# Reading a nanobody interface through its mutations

The starting design is a 124-residue nanobody with no well-defined position on its target, a secreted protein or possibly one domain of it. All structures and changes in binding here are computed, not measured.

Target sequence: MTGDGVPSRGPKPPPAPVRGALVVDTSRGDRVGEFRGVAGPYWSLRPIRGGPEWEVDPVHARPASAKERLHAETARANARSRGAVL

Starting nanobody: QVQLQESGGGLVQAGGSLRLSCAASGRTDSIKDMGWFRQAPGKEREFVAAVVLRYDYTYYADSVKGRFTISRDNAKNTVFLQMNSLKPEDTAVYYCAGRSIPGRLFRPESADYWGKGTQVTVSS

Folding the sequences together gives this model.
């Protein structure tokens, strides 16, 4: 199942963020993830605390606010510290 | 409540063409992807082609790439499957499917709505 070869005739997706940008998925309770790349018409996001990537429809995605970015970066740093202690 | 109705199946000789239609009715604004699956006797239902409706983005199973084309009529909530260069192994019941939860790959387990199917028979 490969499917990513036919140009779309409908509305174009929004321009992708830069790789590594923090993005909020408003369809998943404002979950914050790191933009990893484009997957067909969707964006692939990586969880801040690690784990499998998930896909978001770009219309349900927005840039993380400064507060959300700080919170996510703090959570990532804390997860790294706890992993190192274990 | 969404209803999907397929049409356009039939008997055709190998090398021939058929065009399937799937009309969606009811609360169709909940449908985000539409696609086609097929099932031959004694086999599991397999993916054929899909379109992501918001972006009109299409994708296909490898076994049909270059021969089948999915398209749609935005005004009528209808998708089509143009099947060219048909082979006997394309013989199956073809099902239209729709889903409300989007994703990169349209798996049969993720379909929320199914049509009743239309028979396509390709004779050698």
């Amino acid at each position: 199942m490969t499917g990513d070869g036919v140009p779309s005739r409908g509305p174009k997706p929004p321009p992708a963020p830069v790789r590594g940008a923090l993005v909020v998925d408003t369809s998943r309770g404002d979950r914050v993830g790191e933009f990893r790349g484009v997957a067909g018409p969707y964006w692939s996001l990586r969880p801040i605390r690690g784990g499998p990537e998930w896909e978001v429809d770009p219309v349900h995605a927005r840039p993380a606010s400064a507060k959300e970015r700080l919170h996510a970066e703090t959570a990532r740093a804390n997860a790294r510290s706890r992993g190192a202690v274990l | 409540q969404v209803q999907l109705q397929e049409s356009g199946g039939g008997l055709v000789q190998a090398g021939g063409s058929l065009r399937l239609s799937c009309a969606a009715s009811g609360r169709t604004d909940s449908i985000k992807d539409m696609g086609w699956f097929r099932q031959a006797p004694g086999k599991e239902r397999e993916f054929v082609a899909a379109v992501v409706l918001r972006y009109d983005y299409t994708y296909y199973a490898d076994s049909v790439k270059g021969r089948f084309t999915i398209s749609r009529d935005n005004a009528k909530n209808t998708v089509f499957l143009q099947m060219n260069s048909l082979k006997p192994e394309d013989t199956a019941v073809y099902y239209c499917a729709g889903r409300s939860i989007p994703g990169r790959l349209f798996r049969p387990e993720s379909a929320d709505y199914w049509g009743k199917g239309t028979q396509v028979t390709v004779s050698s």

Residues are numbered sequentially along each chain, not by an antibody scheme. Every mutation is made in the nanobody and compared with the baseline, the best design so far.

## Round 1

Y55 in CDR2 has no contacts that can be assigned while the pose is uncertain. What does Y55→K do?

The predicted effect is negative, and the starting design remains the baseline. The lysine variant also lacks a reliable pose, so contacts offer no explanation.

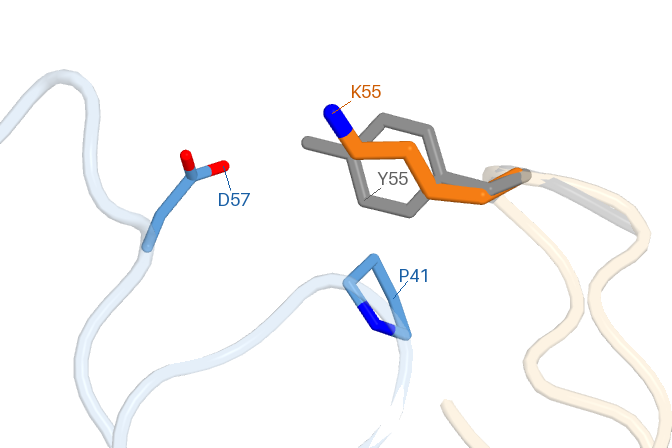
Y55→K near target P41 and D57, with the old binder laid onto the new pose, the old side chain gray, the new one orange and target residues blue. In every panel, a dashed line is a polar contact in that particular model; the text counts only contacts that most of the models share.

## Round 2

I101 in CDR3 likewise has no identifiable partner. How does I101→T fare?

Predicted affinity increases, and T101 enters the baseline, which now has a defined pose. The threonine makes no consistent target contact, so this smaller, more polar residue may act through the loop's shape.

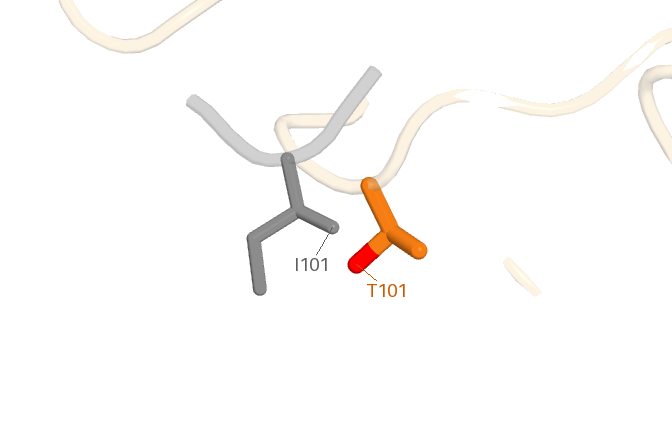
I101→T, with no target residue close enough to draw.

## Round 3

In CDR2, R54 forms a salt bridge with target D57 and rests against target V59. Y55 hydrogen-bonds to the same aspartate and lies against it and target P11, K12, P13, P41 and P58. What follows from R54→N with Y55→F?

The modelled interaction gets much weaker, and neither mutation is kept. The pose becomes uncertain. Losing both the charge and the hydroxyl probably leaves target D57 poorly paired, though the two effects cannot be separated.

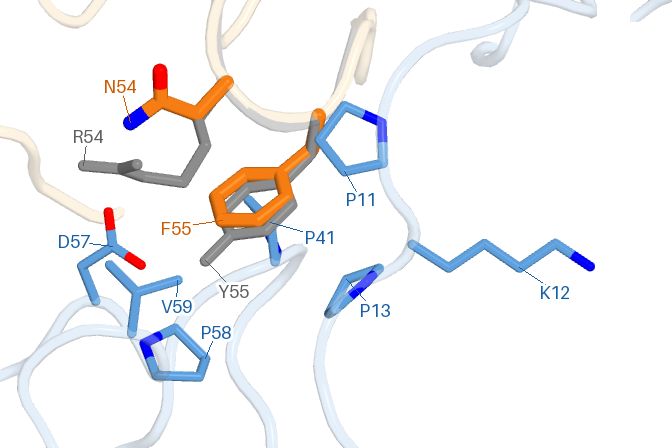
R54→N and Y55→F laid onto the earlier pose, near target P13, P41, D57 and V59.

## Round 4

Y55 sits among the target's prolines and hydrogen-bonds to target D57. What happens with Y55→I?

Predicted affinity decreases sharply, so tyrosine stays. The nanobody no longer settles in a definite place. Isoleucine lacks both a flat ring to lay against prolines and a hydrogen-bond donor, and either loss could matter.

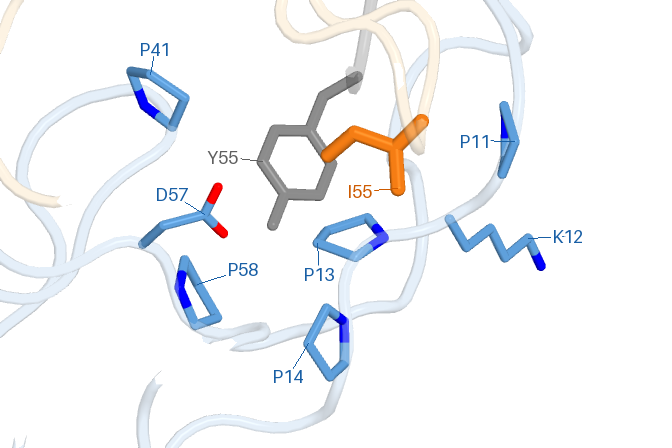
Y55→I beside target P11, P13, P41, D57 and P58.

## Round 5

T58 in CDR2 only brushes target D4, G5 and V6. What is the effect of T58→D?

It is predicted to be harmless but no improvement, and the baseline stands. The aspartate finds no lasting partner, and the pose shifts. Binder Y55 trades target K12 for P14, while binder D56 trades target S8 and G10 for R9 and P11. These exchanges may roughly cancel.

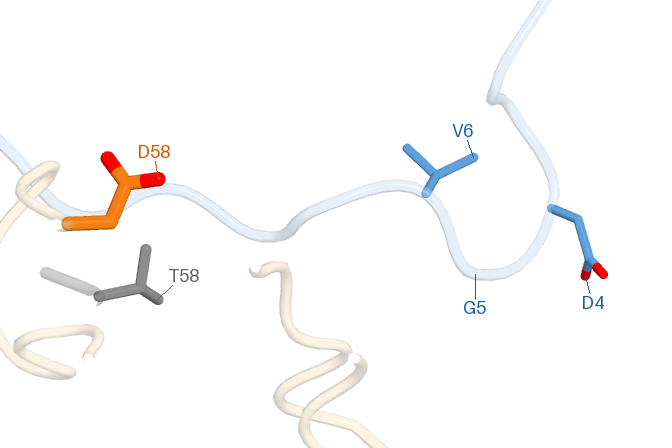
T58→D near target D4, G5 and V6.

## Round 6

V52 in CDR2 lies against target P41 and Y42, while F106 in CDR3 has no regular target contact. How do V52→A and F106→Y fare together?

The variant is a far better predicted binder and becomes the baseline. A52 keeps only target Y42, and Y106 has no firm contact. Elsewhere, binder D33 meets target Y42, binder P102 leaves that ring and gains a backbone hydrogen bond to target R28, and binder R99 approaches that arginine. Binder D56 loses contacts with target S8 and G10. The loops seem to settle differently, but this round cannot credit either mutation alone.

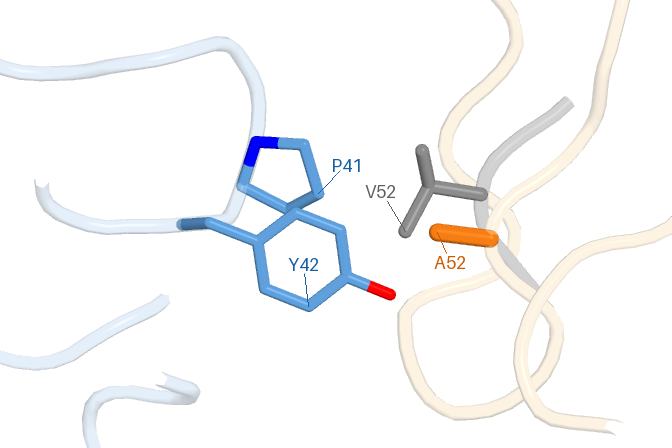
V52→A beside target P41 and Y42.

## Round 7

S110 in CDR3 has no persistent contact with the target. What does S110→L do?

The predicted effect is positive, and L110 is carried forward. Leucine makes no stable target contact either, so the interface does not explain the gain. It might support the loop from within the nanobody.

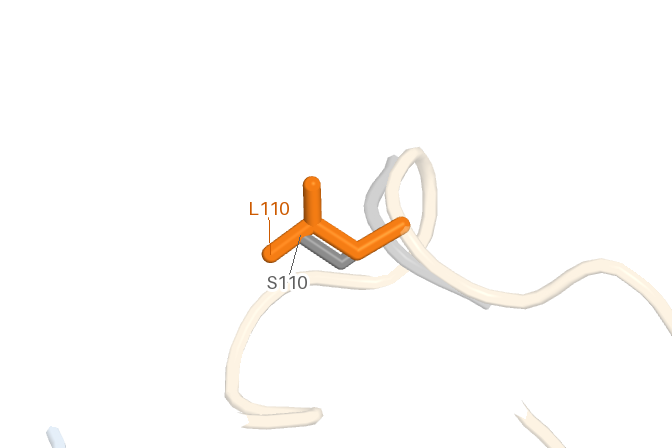
S110→L, with no target residue within drawing range.

## Round 8

Y106 now just grazes target E55. What comes of Y106→T?

Predicted affinity is essentially unchanged, and the baseline keeps tyrosine. Threonine has no regular partner, while binder Y55 gains a backbone-to-backbone hydrogen bond with target G10. An aromatic ring appears dispensable at 106.

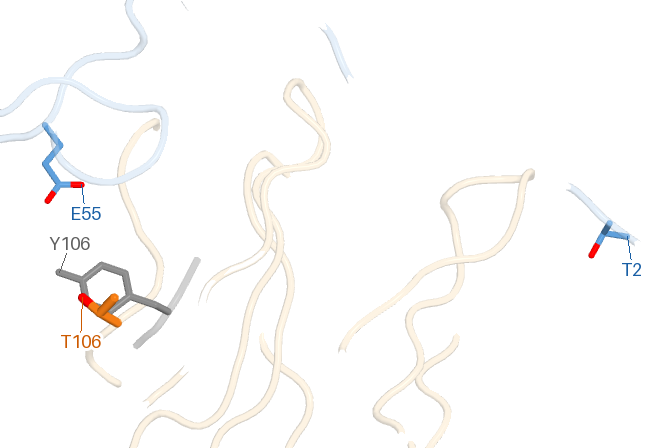
Y106→T with target T2 and E55.

## Round 9

R99 in CDR3 sits close to target R28, another positive charge. How does R99→H fare?

It is predicted to be very harmful, so R99 stays. The variant has no dependable pose. Removing a repulsion would ordinarily help, so the contacts do not explain this. The arginine may help organize CDR3, or histidine may fit badly.

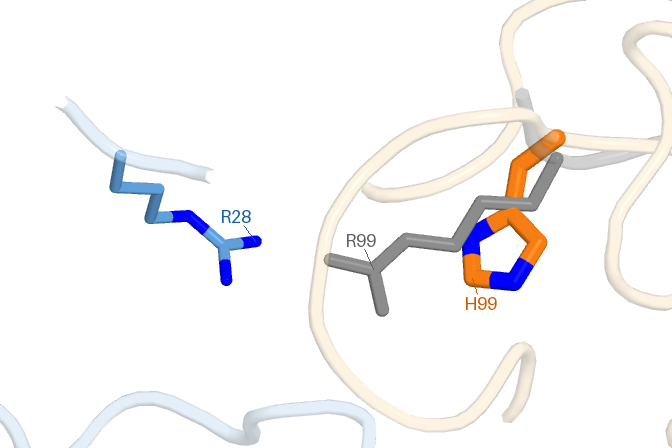
R99→H laid onto the earlier pose, near target R28.

## Round 10

R54 pairs with target D57 and touches target V59, while Y106 lightly contacts target E55. What do R54→D and Y106→S do together?

The modelled interaction gets weaker, and both are discarded. D54 puts a negative charge beside target D57, S106 has no consistent contact, the pose shifts, and binder Y55 loses target P13. Turning a salt bridge into a repulsion is the likelier cause, although serine may contribute.

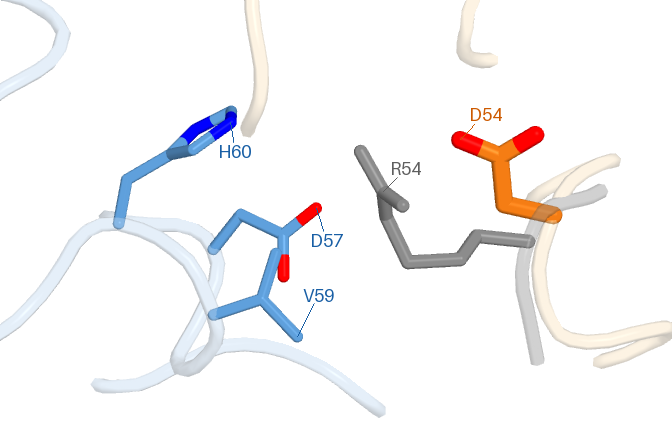
R54→D near target D57, V59 and H60.

## Round 11

In the current baseline, the backbone of T58 hydrogen-bonds to the backbone of target G5. What is the result of T58→S?

The predicted effect is neutral, and T58 remains. Serine only skims target V6, while binder Y55 gains a backbone hydrogen bond with target G10. The threonine's methyl group seems to add little.

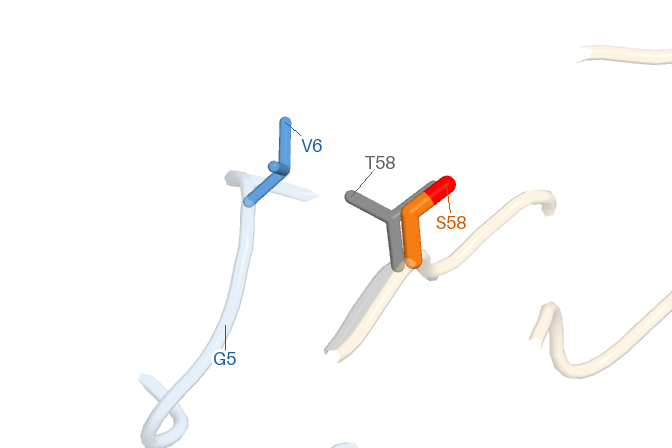
T58→S beside target G5 and V6.

## Round 12

Binder Y59 in CDR2 has no lasting target contact. What happens with Y59→V?

The variant is a poorer predicted binder and is dropped. Valine brushes target D4, and binder Y55 gains target P58, neither of which accounts for the decline. The tyrosine may help support CDR2.

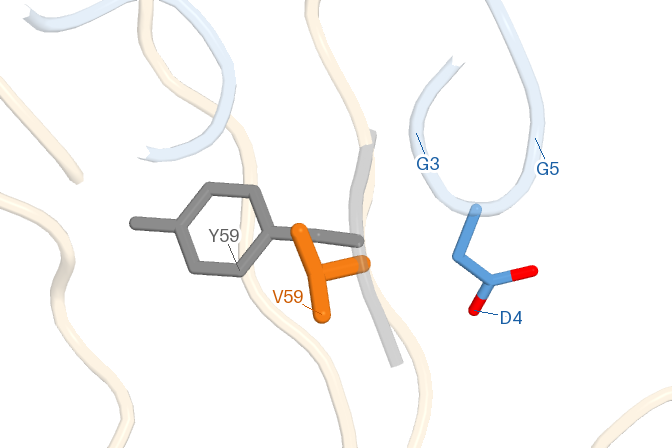
Y59→V near target G3, D4 and G5.

## Round 13

Y106 makes only glancing contact with target E55. What does Y106→F do, with A52 and L110 in place?

Predicted affinity decreases greatly, so tyrosine is retained. Phenylalanine has no firm contact, and the gains of round 6 vanish: binder D33 leaves target Y42, and binder R99 and P102 leave target R28. This points to Y106 as a contributor to that round's improvement. Since threonine is tolerated, a hydroxyl, or polarity generally, may help CDR3 hold its arrangement.

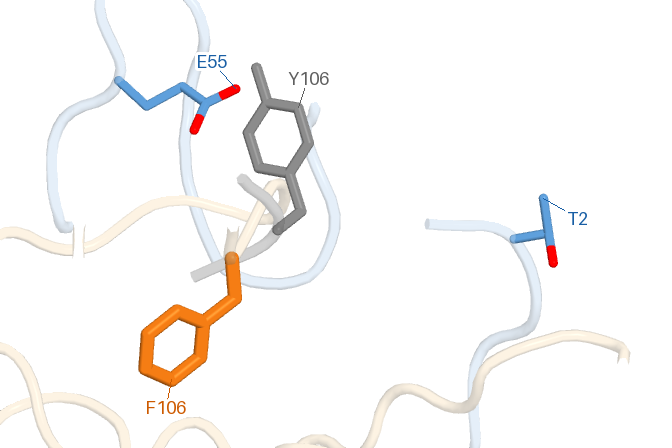
Y106→F with target T2 and E55.

## Round 14

Y55 now rests against target P13, P41 and D57, hydrogen-bonds to that aspartate, and has a backbone hydrogen bond with target S8. How does Y55→R fare?

The predicted effect is negative, and the baseline holds. Arginine forms a salt bridge with target D57 but gives up the proline contacts and the bond to S8. Binder A52 gains target P41, while binder P102 loses target D57. A charge pair apparently cannot replace the ring's fit.

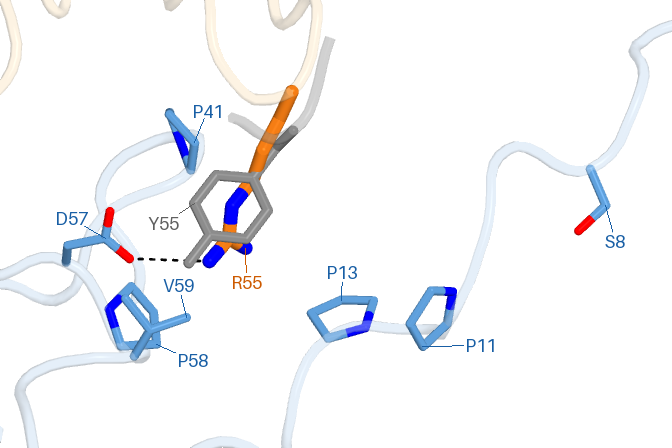
Y55→R among target S8, P13, P41 and D57.

## Round 15

T58 meets target G5 through its backbone. What follows from T58→L?

The modelled interaction stays about as strong, and the mutation is not adopted. Leucine makes only faint contact with target G3, D4 and G5. With acidic, small polar and hydrophobic replacements all tolerated, this side chain seems to matter little.

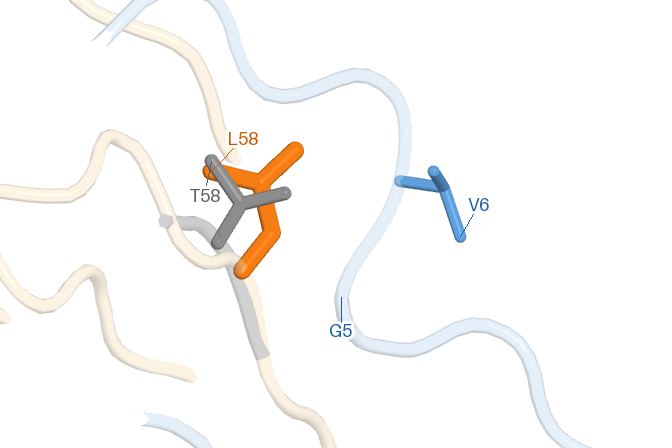
T58→L beside target G5 and V6.

## Round 16

Y55 links target S8, P13, P41 and D57. What is the effect of Y55→L?

It is predicted to be harmful, and Y55 stays. Leucine keeps only target P41, which binder A52 now also touches. Taken with the arginine result, this suggests that the site favors nonpolar contact and hydrogen bonding in one side chain.

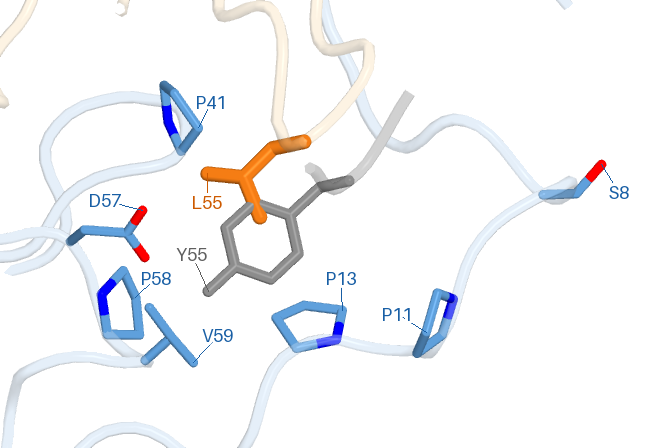
Y55→L among target S8, P13, P41 and D57.

## Round 17

In CDR2, binder Y57 lies against target G40 and P41, while binder Y59 has no regular partner. What do Y57→D and Y59→L do together?

The modelled interaction gets far weaker, and both tyrosines remain. No clear pose emerges. A short, charged aspartate is probably a poor cover for a glycine-proline surface, but round 12 suggests that losing Y59 may share the blame.

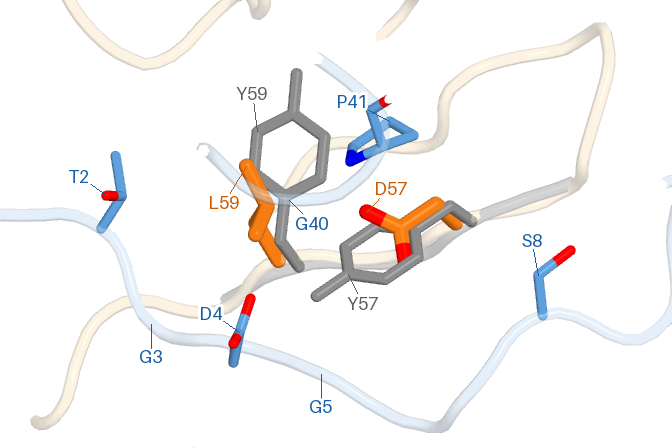
Y57→D and Y59→L laid onto the earlier pose, near target D4, G5, G40 and P41.

## Round 18

R104 in CDR3 lies against target A39, Y42 and E55, forming a salt bridge and a backbone hydrogen bond with the glutamate. How does R104→K fare?

Predicted affinity decreases, so arginine is kept. Lysine preserves the Y42 contact and the backbone bond but loses the salt bridge and A39, while binder P102 gains target Y42. Arginine's longer reach and broad, flat tip probably matter beyond its charge.

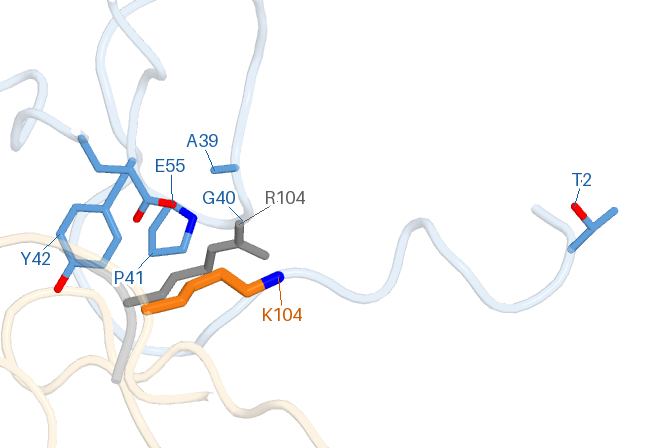
R104→K beside target A39, Y42 and E55.

## What this target wants

The best design is the baseline from round 7, carrying V52→A, I101→T, F106→Y and S110→L. It is a far better predicted binder than the start, and its interface is modelled with confidence.

Final nanobody: QVQLQESGGGLVQAGGSLRLSCAASGRTDSIKDMGWFRQAPGKEREFVAAVALRYDYTYYADSVKGRFTISRDNAKNTVFLQMNSLKPEDTAVYYCAGRSTPGRLYRPELADYWGKGTQVTVSS

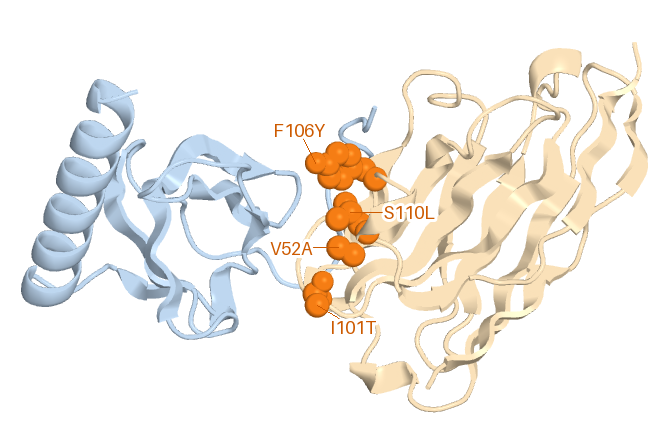
The whole final complex, with the target pale blue, the binder pale orange and side chains that differ from the start as orange spheres.

The predictions favor a CDR2 that covers the target's prolines and pairs with its D57. Binder position 55 does best with tyrosine, whose ring and hydroxyl can serve both needs. Binder R54 adds a salt bridge to that aspartate, and binder Y57 covers target G40 and P41, though both were changed only alongside other mutations. In CDR3, arginine is favored at 104 to reach target E55. Binder D33, A52 and R104 surround target Y42, while backbone hydrogen bonds tie CDR2 to target G5 and S8, and binder P102 to target R28.

Residues with little direct contact matter too. The predictions favor T101, L110, Y59 and either tyrosine or threonine at 106 in the binder, while position 58 is permissive. They argue against aliphatic or basic replacements for Y55, lysine at 104, phenylalanine at 106 and probably negative charge at binder 54 or 57. They also disfavor histidine at 99, even though the arginine there faces a like charge.